Student: The target is a four helix bundle protein from Myxococcales bacterium: MSLRIQTTALEVISLLRPLMPRLRRFDSSLANQIARSASSVALNIGEGEHSSGGTRRQRYLSAAGSANETCSALKVALAWGYLQRQDCEVLFQRLDHILAVLWKLTRTA

The starting nanobody, numbered sequentially along its chain, is: QVQLVESGGGLVQAGGSLRLSCTASGRTDSTRPMAWFRQAPGKERDRVSAIGFAGIFTWYHDSVKGRFTISRDNAKNTVYLQMNSLKPEDTAVYYCAALPSDTSDYSEDYEYWGQGTQVTVSS

In silico complex, binder last:
Amino acid sequence: MSLRIQTTALEVISLLRPLMPRLRRFDSSLANQIARSASSVALNIGEGEHSSGGTRRQRYLSAAGSANETCSALKVALAWGYLQRQDCEVLFQRLDHILAVLWKLTRTA
Amino acid sequence: QVQLVESGGGLVQAGGSLRLSCTASGRTDSTRPMAWFRQAPGKERDRVSAIGFAGIFTWYHDSVKGRFTISRDNAKNTVYLQMNSLKPEDTAVYYCAALPSDTSDYSEDYEYWGQGTQVTVSS
Repeated sequence: MSLRIQTTALEVISLLRPLMPRLRRFDSSLANQIARSASSVALNIGEGEHSSGGTRRQRYLSAAGSANETCSALKVALAWGYLQRQDCEVLFQRLDHILAVLWKLTRTA
Repeated sequence: QVQLVESGGGLVQAGGSLRLSCTASGRTDSTRPMAWFRQAPGKERDRVSAIGFAGIFTWYHDSVKGRFTISRDNAKNTVYLQMNSLKPEDTAVYYCAALPSDTSDYSEDYEYWGQGTQVTVSS
């Protein structure tokens, strides 16, 4: 379970990588925000996996926050026209999946 | 077990609007992607739109892009399909369907299906 969403988070970074030169050309601040938040997803998942209890939950919640930030920043890029919808379709699918798994891992039974 | 109940269908004139709802009940742990399908008489059932659990991923069949909008309210276990600028060709039974929890593959078999709601668009 846990290792799979870290792999998916790294796939998000791989999918972003070819888009980054174009984003930096239009808006370097937004591009840097996307890079930091996408990296934070993977890093927080990894840290949560080496933690337990409330600390683990906090790390997974932070990963979810970073995934939401990444989604919002991509939507901003779409609204400005820096990217097209087809550039982001697989990215949004992967981020949605990450958020679904993190929700399940952090919910109270 | 999850039960899906559609509502909001009916008769509407061309150019009109309808909003379909699909409410899940039973034991729902609710990380499922959801889709709307439609089937006209004598036709195969086609996927119209899909939405991921977080609402970040959405998909639309080309025939409905720009006219239909899918959304969800996870607190209410409800998925919506807002249908604008309706055409007679949109006439069909509309079905709500759910994928397995946490799935990332929207081409997989859908686990649960609603009974369907009739949408009829008259010219």

Tutor: Every structure and binding effect discussed here comes from computation, not measurement.

Student: What does I56→V/T58→I do in the binder's CDR2?

Tutor: It is predicted to impair binding severely. Originally, I56 rests against target C71, F92 and D96, and T58 hydrogen-bonds to target R85. Isoleucine cannot make that side-chain bond, but the variant has no reliable pose, so the cause is unclear.

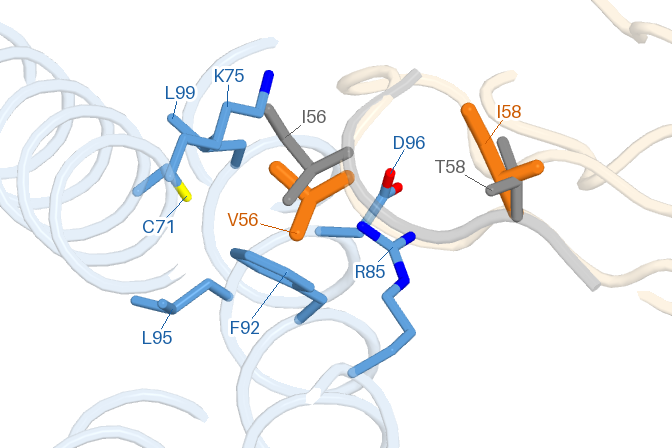
I56→V/T58→I laid onto the earlier pose near target C71, R85, F92 and D96, with old side chains gray, new ones orange and target residues blue. Dashes in these pictures mark polar contacts in a single prediction; the description keeps to bonds found in a majority of the models.

Student: And F53→L/F57→W, in the same loop?

Tutor: That variant is far inferior by the score. L53 keeps the phenylalanine's contact with target A100 but loses target W103. W57 adds a hydrogen bond to target E89, while binder I56 loses target F92. Weaker nonpolar packing may be responsible, though neither substitution is isolated.

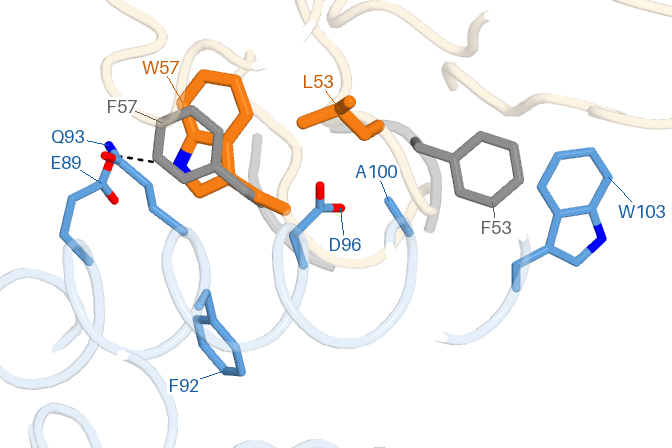
F53→L/F57→W beside target E89, F92, A100 and W103.

Student: What about S107→N in CDR3?

Tutor: It is predicted to improve binding and becomes the baseline. Neither serine nor asparagine touches the target consistently, although binder T31 gains contact with target A100. The effect may be indirect; the contacts don't really explain it.

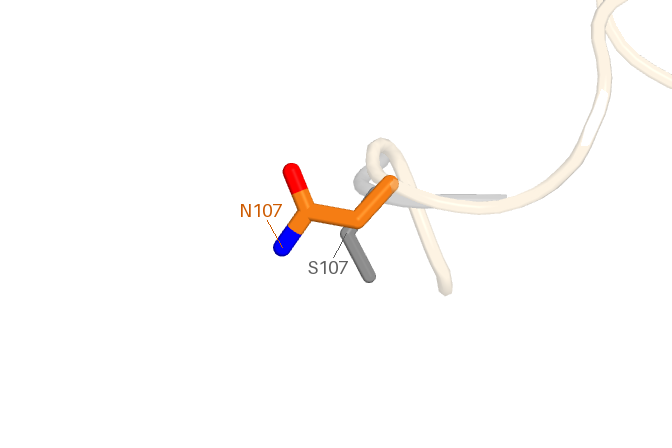
S107→N, with no target residue near enough to draw.

Student: How does F57→Y/T58→I fare on that baseline?

Tutor: The pair is predicted to stabilize the complex, and both substitutions are carried forward. Y57 retains the ring's packing on target E89, F92, Q93 and D96 and adds hydrogen bonds to E89 and Q93. T58 only grazes target E89 in this baseline, so little is lost when I58 makes no lasting contact. Tyrosine plausibly suits this partly polar surface, but the credit belongs to the pair.

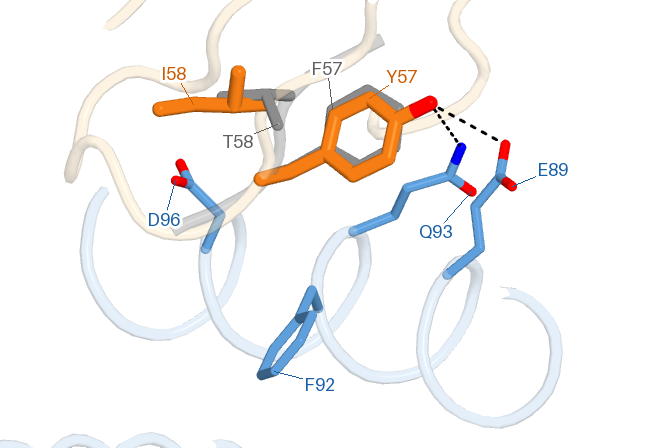
F57→Y/T58→I beside target E89, F92, Q93 and D96.

Student: What happens with G52→A/I56→T in CDR2?

Tutor: By the score it is inferior, so the baseline stays. A52 presses on target D96, which glycine scarcely reaches, and binder Y57 loses its backbone bond to that aspartate. The more polar T56 gains a hydrogen bond to D96 but gives up target F92. Crowding and lost packing could both contribute.

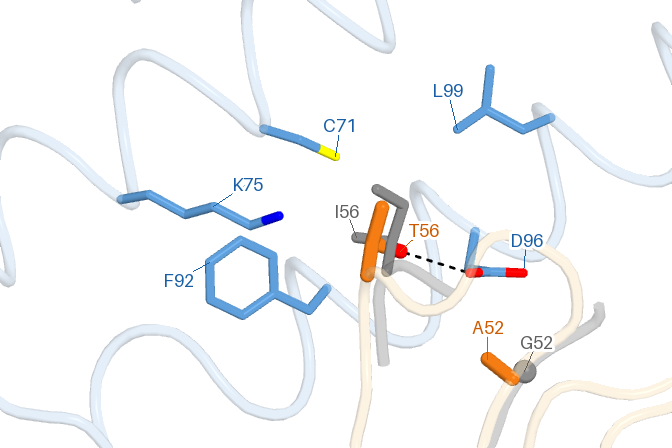
G52→A/I56→T near target C71, F92 and D96.

Student: And I56→S/Y106→S, across CDR2 and CDR3?

Tutor: This is predicted to destabilize the complex greatly. S56 still meets target C71 and D96 but no longer F92, and S106 loses the tyrosine's packing on target Q93. The serines are probably too small to cover those surfaces.

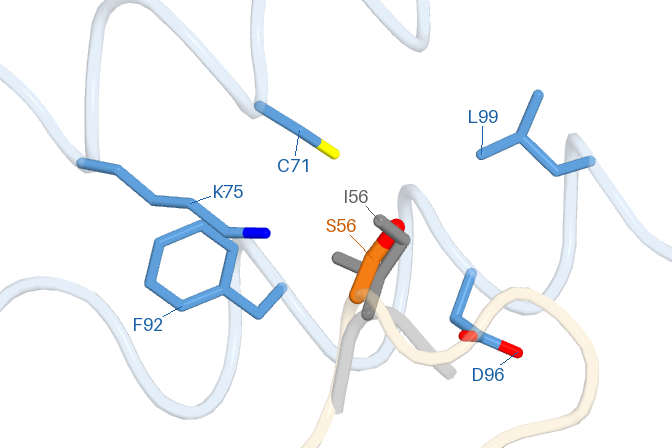
I56→S near target C71, F92 and D96.

Student: What about larger side chains, with A54→R/S104→Y?

Tutor: Predicted binding is essentially unchanged, and the baseline stands. R54 reaches target N68 with a hydrogen bond but loses alanine's packing on target D96. Y104 keeps serine's contact with target H97, adds packing on T8 and R94, and hydrogen-bonds to E11. Meanwhile, binder Y57 loses its bond to target E89. Extra contacts need not bring a net gain.

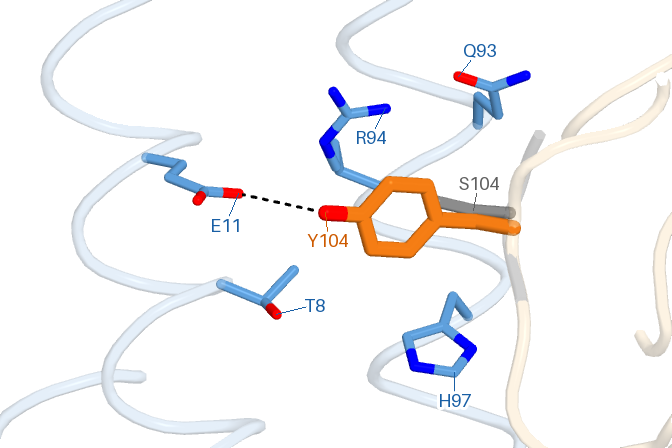
S104→Y among target T8, E11, R94 and H97.

Student: What comes of Y57→F/S104→P?

Tutor: It is level with the baseline by the score and is not kept. F57 loses the hydrogen bonds to target E89 and Q93 but still lies against F92, Q93 and D96. P104, like serine, contacts target R94 and H97. The ring at 57 may matter more than its hydroxyl, unless proline is compensating.

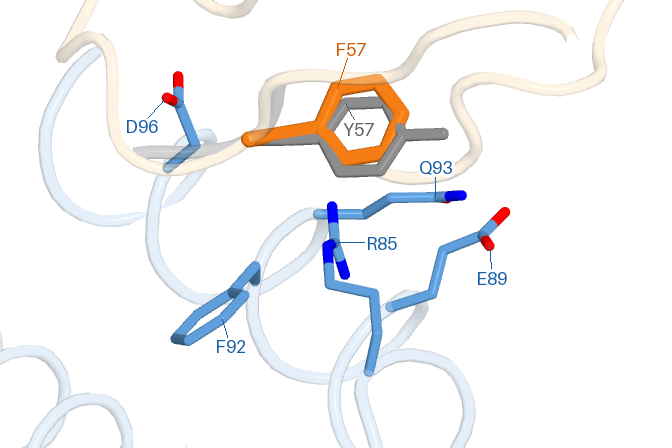
Y57→F beside target E89, F92, Q93 and D96.

Student: And T31→S/G55→S, in CDR1 and CDR2?

Tutor: Predicted binding stays about the same, as does the baseline. S31 keeps threonine's contact with target W103 and trades K104 for A100. S55 preserves glycine's backbone bond to target D96, an interaction that needs no particular side chain.

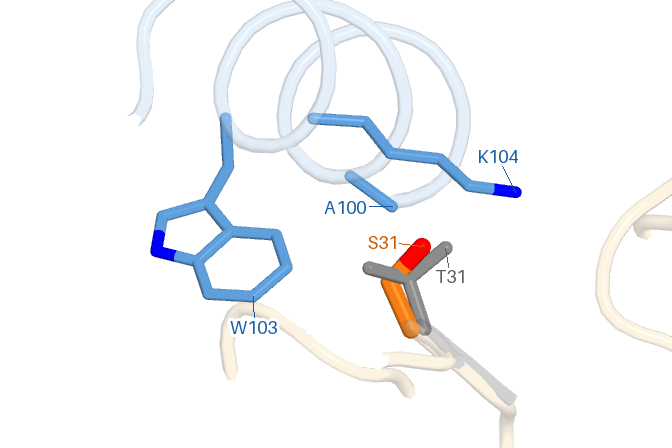
T31→S near target A100, W103 and K104.

Student: How about G55→K/I56→V?

Tutor: This variant is superior by the score and becomes the baseline. Both positions keep their backbone bonds to target D96, and valine covers target C71, F92 and D96 as isoleucine does. Lysine might complement the nearby negative charge, but no salt bridge appears, so the contacts leave the gain unexplained. The baseline now contains both V56 and I58, the pair that fares so poorly in the starting sequence. Their effect evidently depends on the surrounding residues.

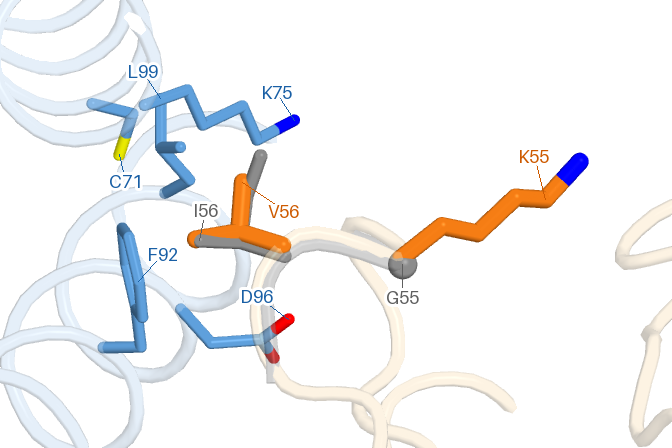
G55→K/I56→V near target C71, F92 and D96.

Student: What does A54→Y/V56→A do from there?

Tutor: It is predicted to impair binding. Y54 gains a hydrogen bond to target N68 and stays against L99, but A56 reaches neither target C71 nor F92. Since arginine at 54 makes similar contacts in a neutral variant, I suspect the shortened side chain at 56.

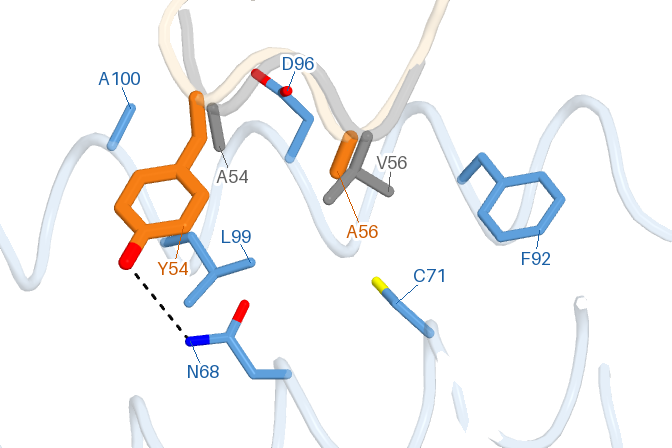
A54→Y/V56→A near target N68, C71, F92 and L99.

Student: And S104→F/Y106→G in CDR3?

Tutor: The prediction is a less stable complex. In this baseline, Y106 lies along target Q93, D96 and H97 and hydrogen-bonds to each, all of which glycine gives up. F104 adds packing on target T8 and R94 but loses serine's backbone bond to R94. Position 104 accommodates a ring in an earlier variant, so removing Y106 is the likelier cause.

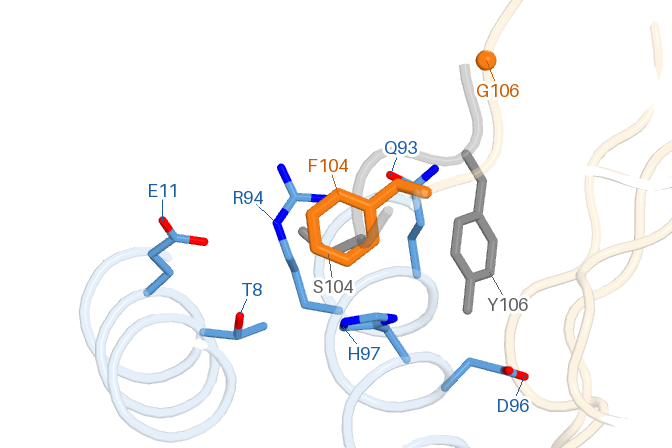
S104→F/Y106→G near target T8, Q93, R94, D96 and H97.

Student: What about T103→V alone, in the same loop?

Tutor: It leaves predicted binding much as it is and is not adopted. Valine resembles threonine in shape and keeps the backbone bond to target H97, so the hydroxyl appears dispensable.

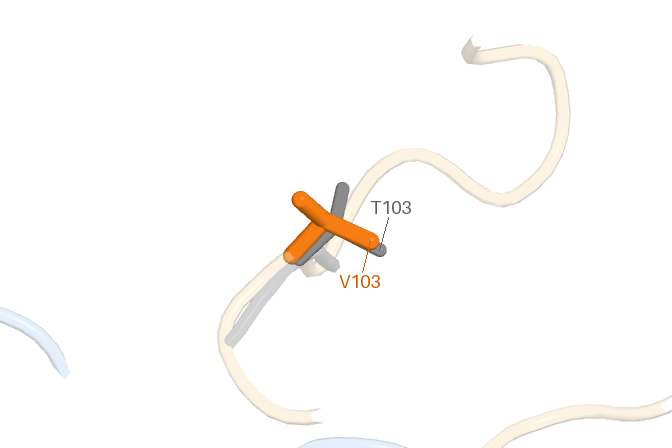
T103→V, with no target residue close enough to show.

Student: Back in CDR2, what does G52→E do?

Tutor: It is predicted to destabilize the complex severely. Glycine just brushes target D96, whereas the glutamate variant has no dependable pose. Added bulk or repulsion between the acids could be responsible.

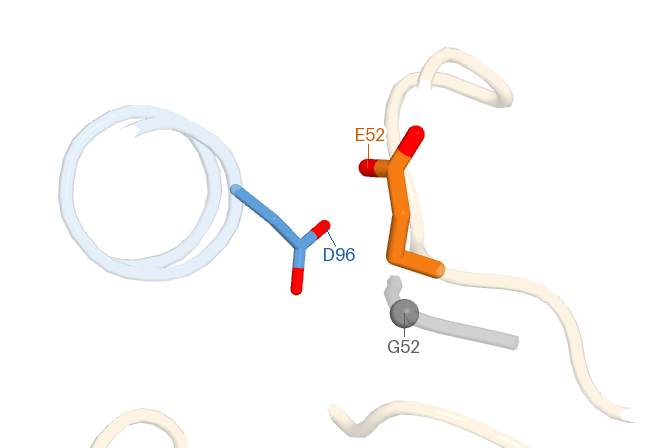
G52→E beside target D96.

Student: And the opposite charge, G52→K?

Tutor: That too is far inferior by the score, again without a trustworthy pose. Lysine could in principle pair with target D96, so similar results for both charges suggest that there is too little room where glycine sits.

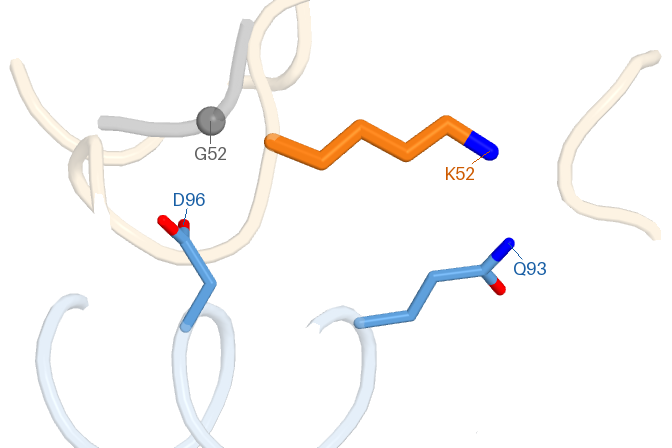
G52→K laid onto the earlier pose near target Q93 and D96.

Student: How does Y57→R/N107→L compare?

Tutor: It is predicted to impair binding greatly. R57 replaces tyrosine's hydrogen bond to target E89 with a salt bridge and still touches F92, Q93 and D96. L107 loses asparagine's faint contacts with target E89 and Q93. These changes hardly explain so large a drop, though a flexible arginine may replace a flat ring poorly.

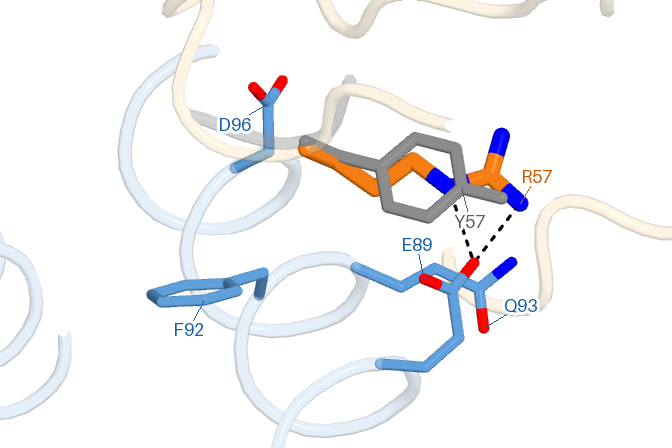
Y57→R beside target E89, F92, Q93 and D96.

Student: What happens with G52→T/Y106→Q?

Tutor: The score places it far below the baseline. T52 touches and hydrogen-bonds to target D96, while binder Y57 loses its contacts there. Q106 bonds to target Q93 but lacks tyrosine's broad packing and its bonds to D96 and H97. Either crowding at 52 or the missing ring could account for this.

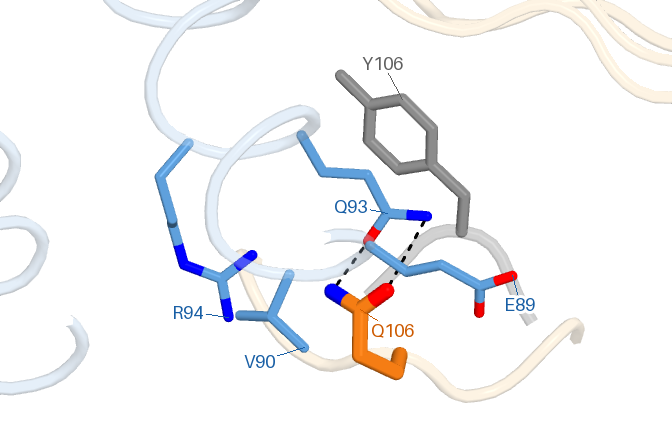
Y106→Q near target Q93 and R94, with the old binder laid onto the new pose.

Student: And G52→A/D105→E?

Tutor: The complex is predicted to be strongly destabilized. At binder position 105, aspartate skims target Q93 and R94, and glutamate only Q93. A52 again presses on target D96, and binder K55 and V56 lose their backbone bonds to it. Even a methyl group seems to disturb this loop, although E105 may contribute.

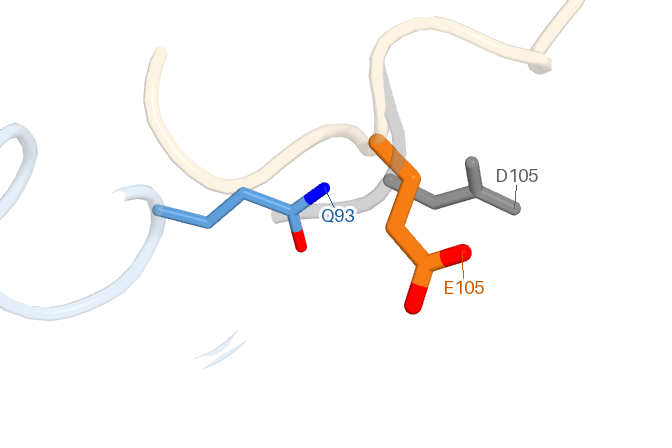
D105→E near target Q93, with the old binder laid onto the new pose.

Student: Which design is best overall?

Tutor: The one carrying G55→K/I56→V/F57→Y/T58→I/S107→N. It is far superior to the start by the score, and its interface is predicted with confidence: QVQLVESGGGLVQAGGSLRLSCTASGRTDSTRPMAWFRQAPGKERDRVSAIGFAKVYIWYHDSVKGRFTISRDNAKNTVYLQMNSLKPEDTAVYYCAALPSDTSDYNEDYEYWGQGTQVTVSS

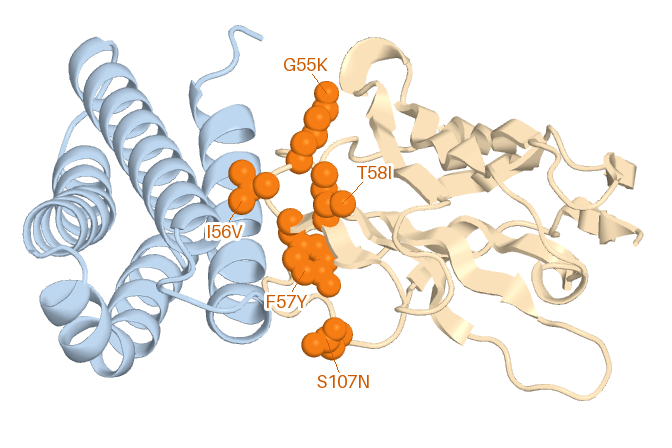
The final complex, with the target pale blue, the binder pale orange and the side chains that differ from the start as orange spheres.

Student: So what does this target want from a binder?

Tutor: The predictions favor a CDR2 loop whose backbone, from 53 to 57, hydrogen-bonds to target D96, with glycine at 52 apparently leaving room. Around that anchor they favor a branched nonpolar residue at 56 against target C71 and F92, tyrosine or phenylalanine at 57 over target F92 and Q93, and F53 against target A100 and W103.

In CDR3, they favor Y106 along target Q93, D96 and H97. N107 helps for unclear reasons, and K55 and I58 each arrive in a favorable pair. At the edge, binder T31 touches target W103 and K104, and binder D29 forms a salt bridge with that lysine. Binder positions 31, 54, 103 and 104 appear more tolerant.

The predictions argue against any of the side chains tried at 52. With less certainty, because these substitutions come in pairs, they also disfavor small or polar residues at 56, leucine at 53, arginine or tryptophan at 57, and losing the ring at 106. In these models, a new hydrogen bond or salt bridge does not make up for disturbing the fit around target D96 and F92.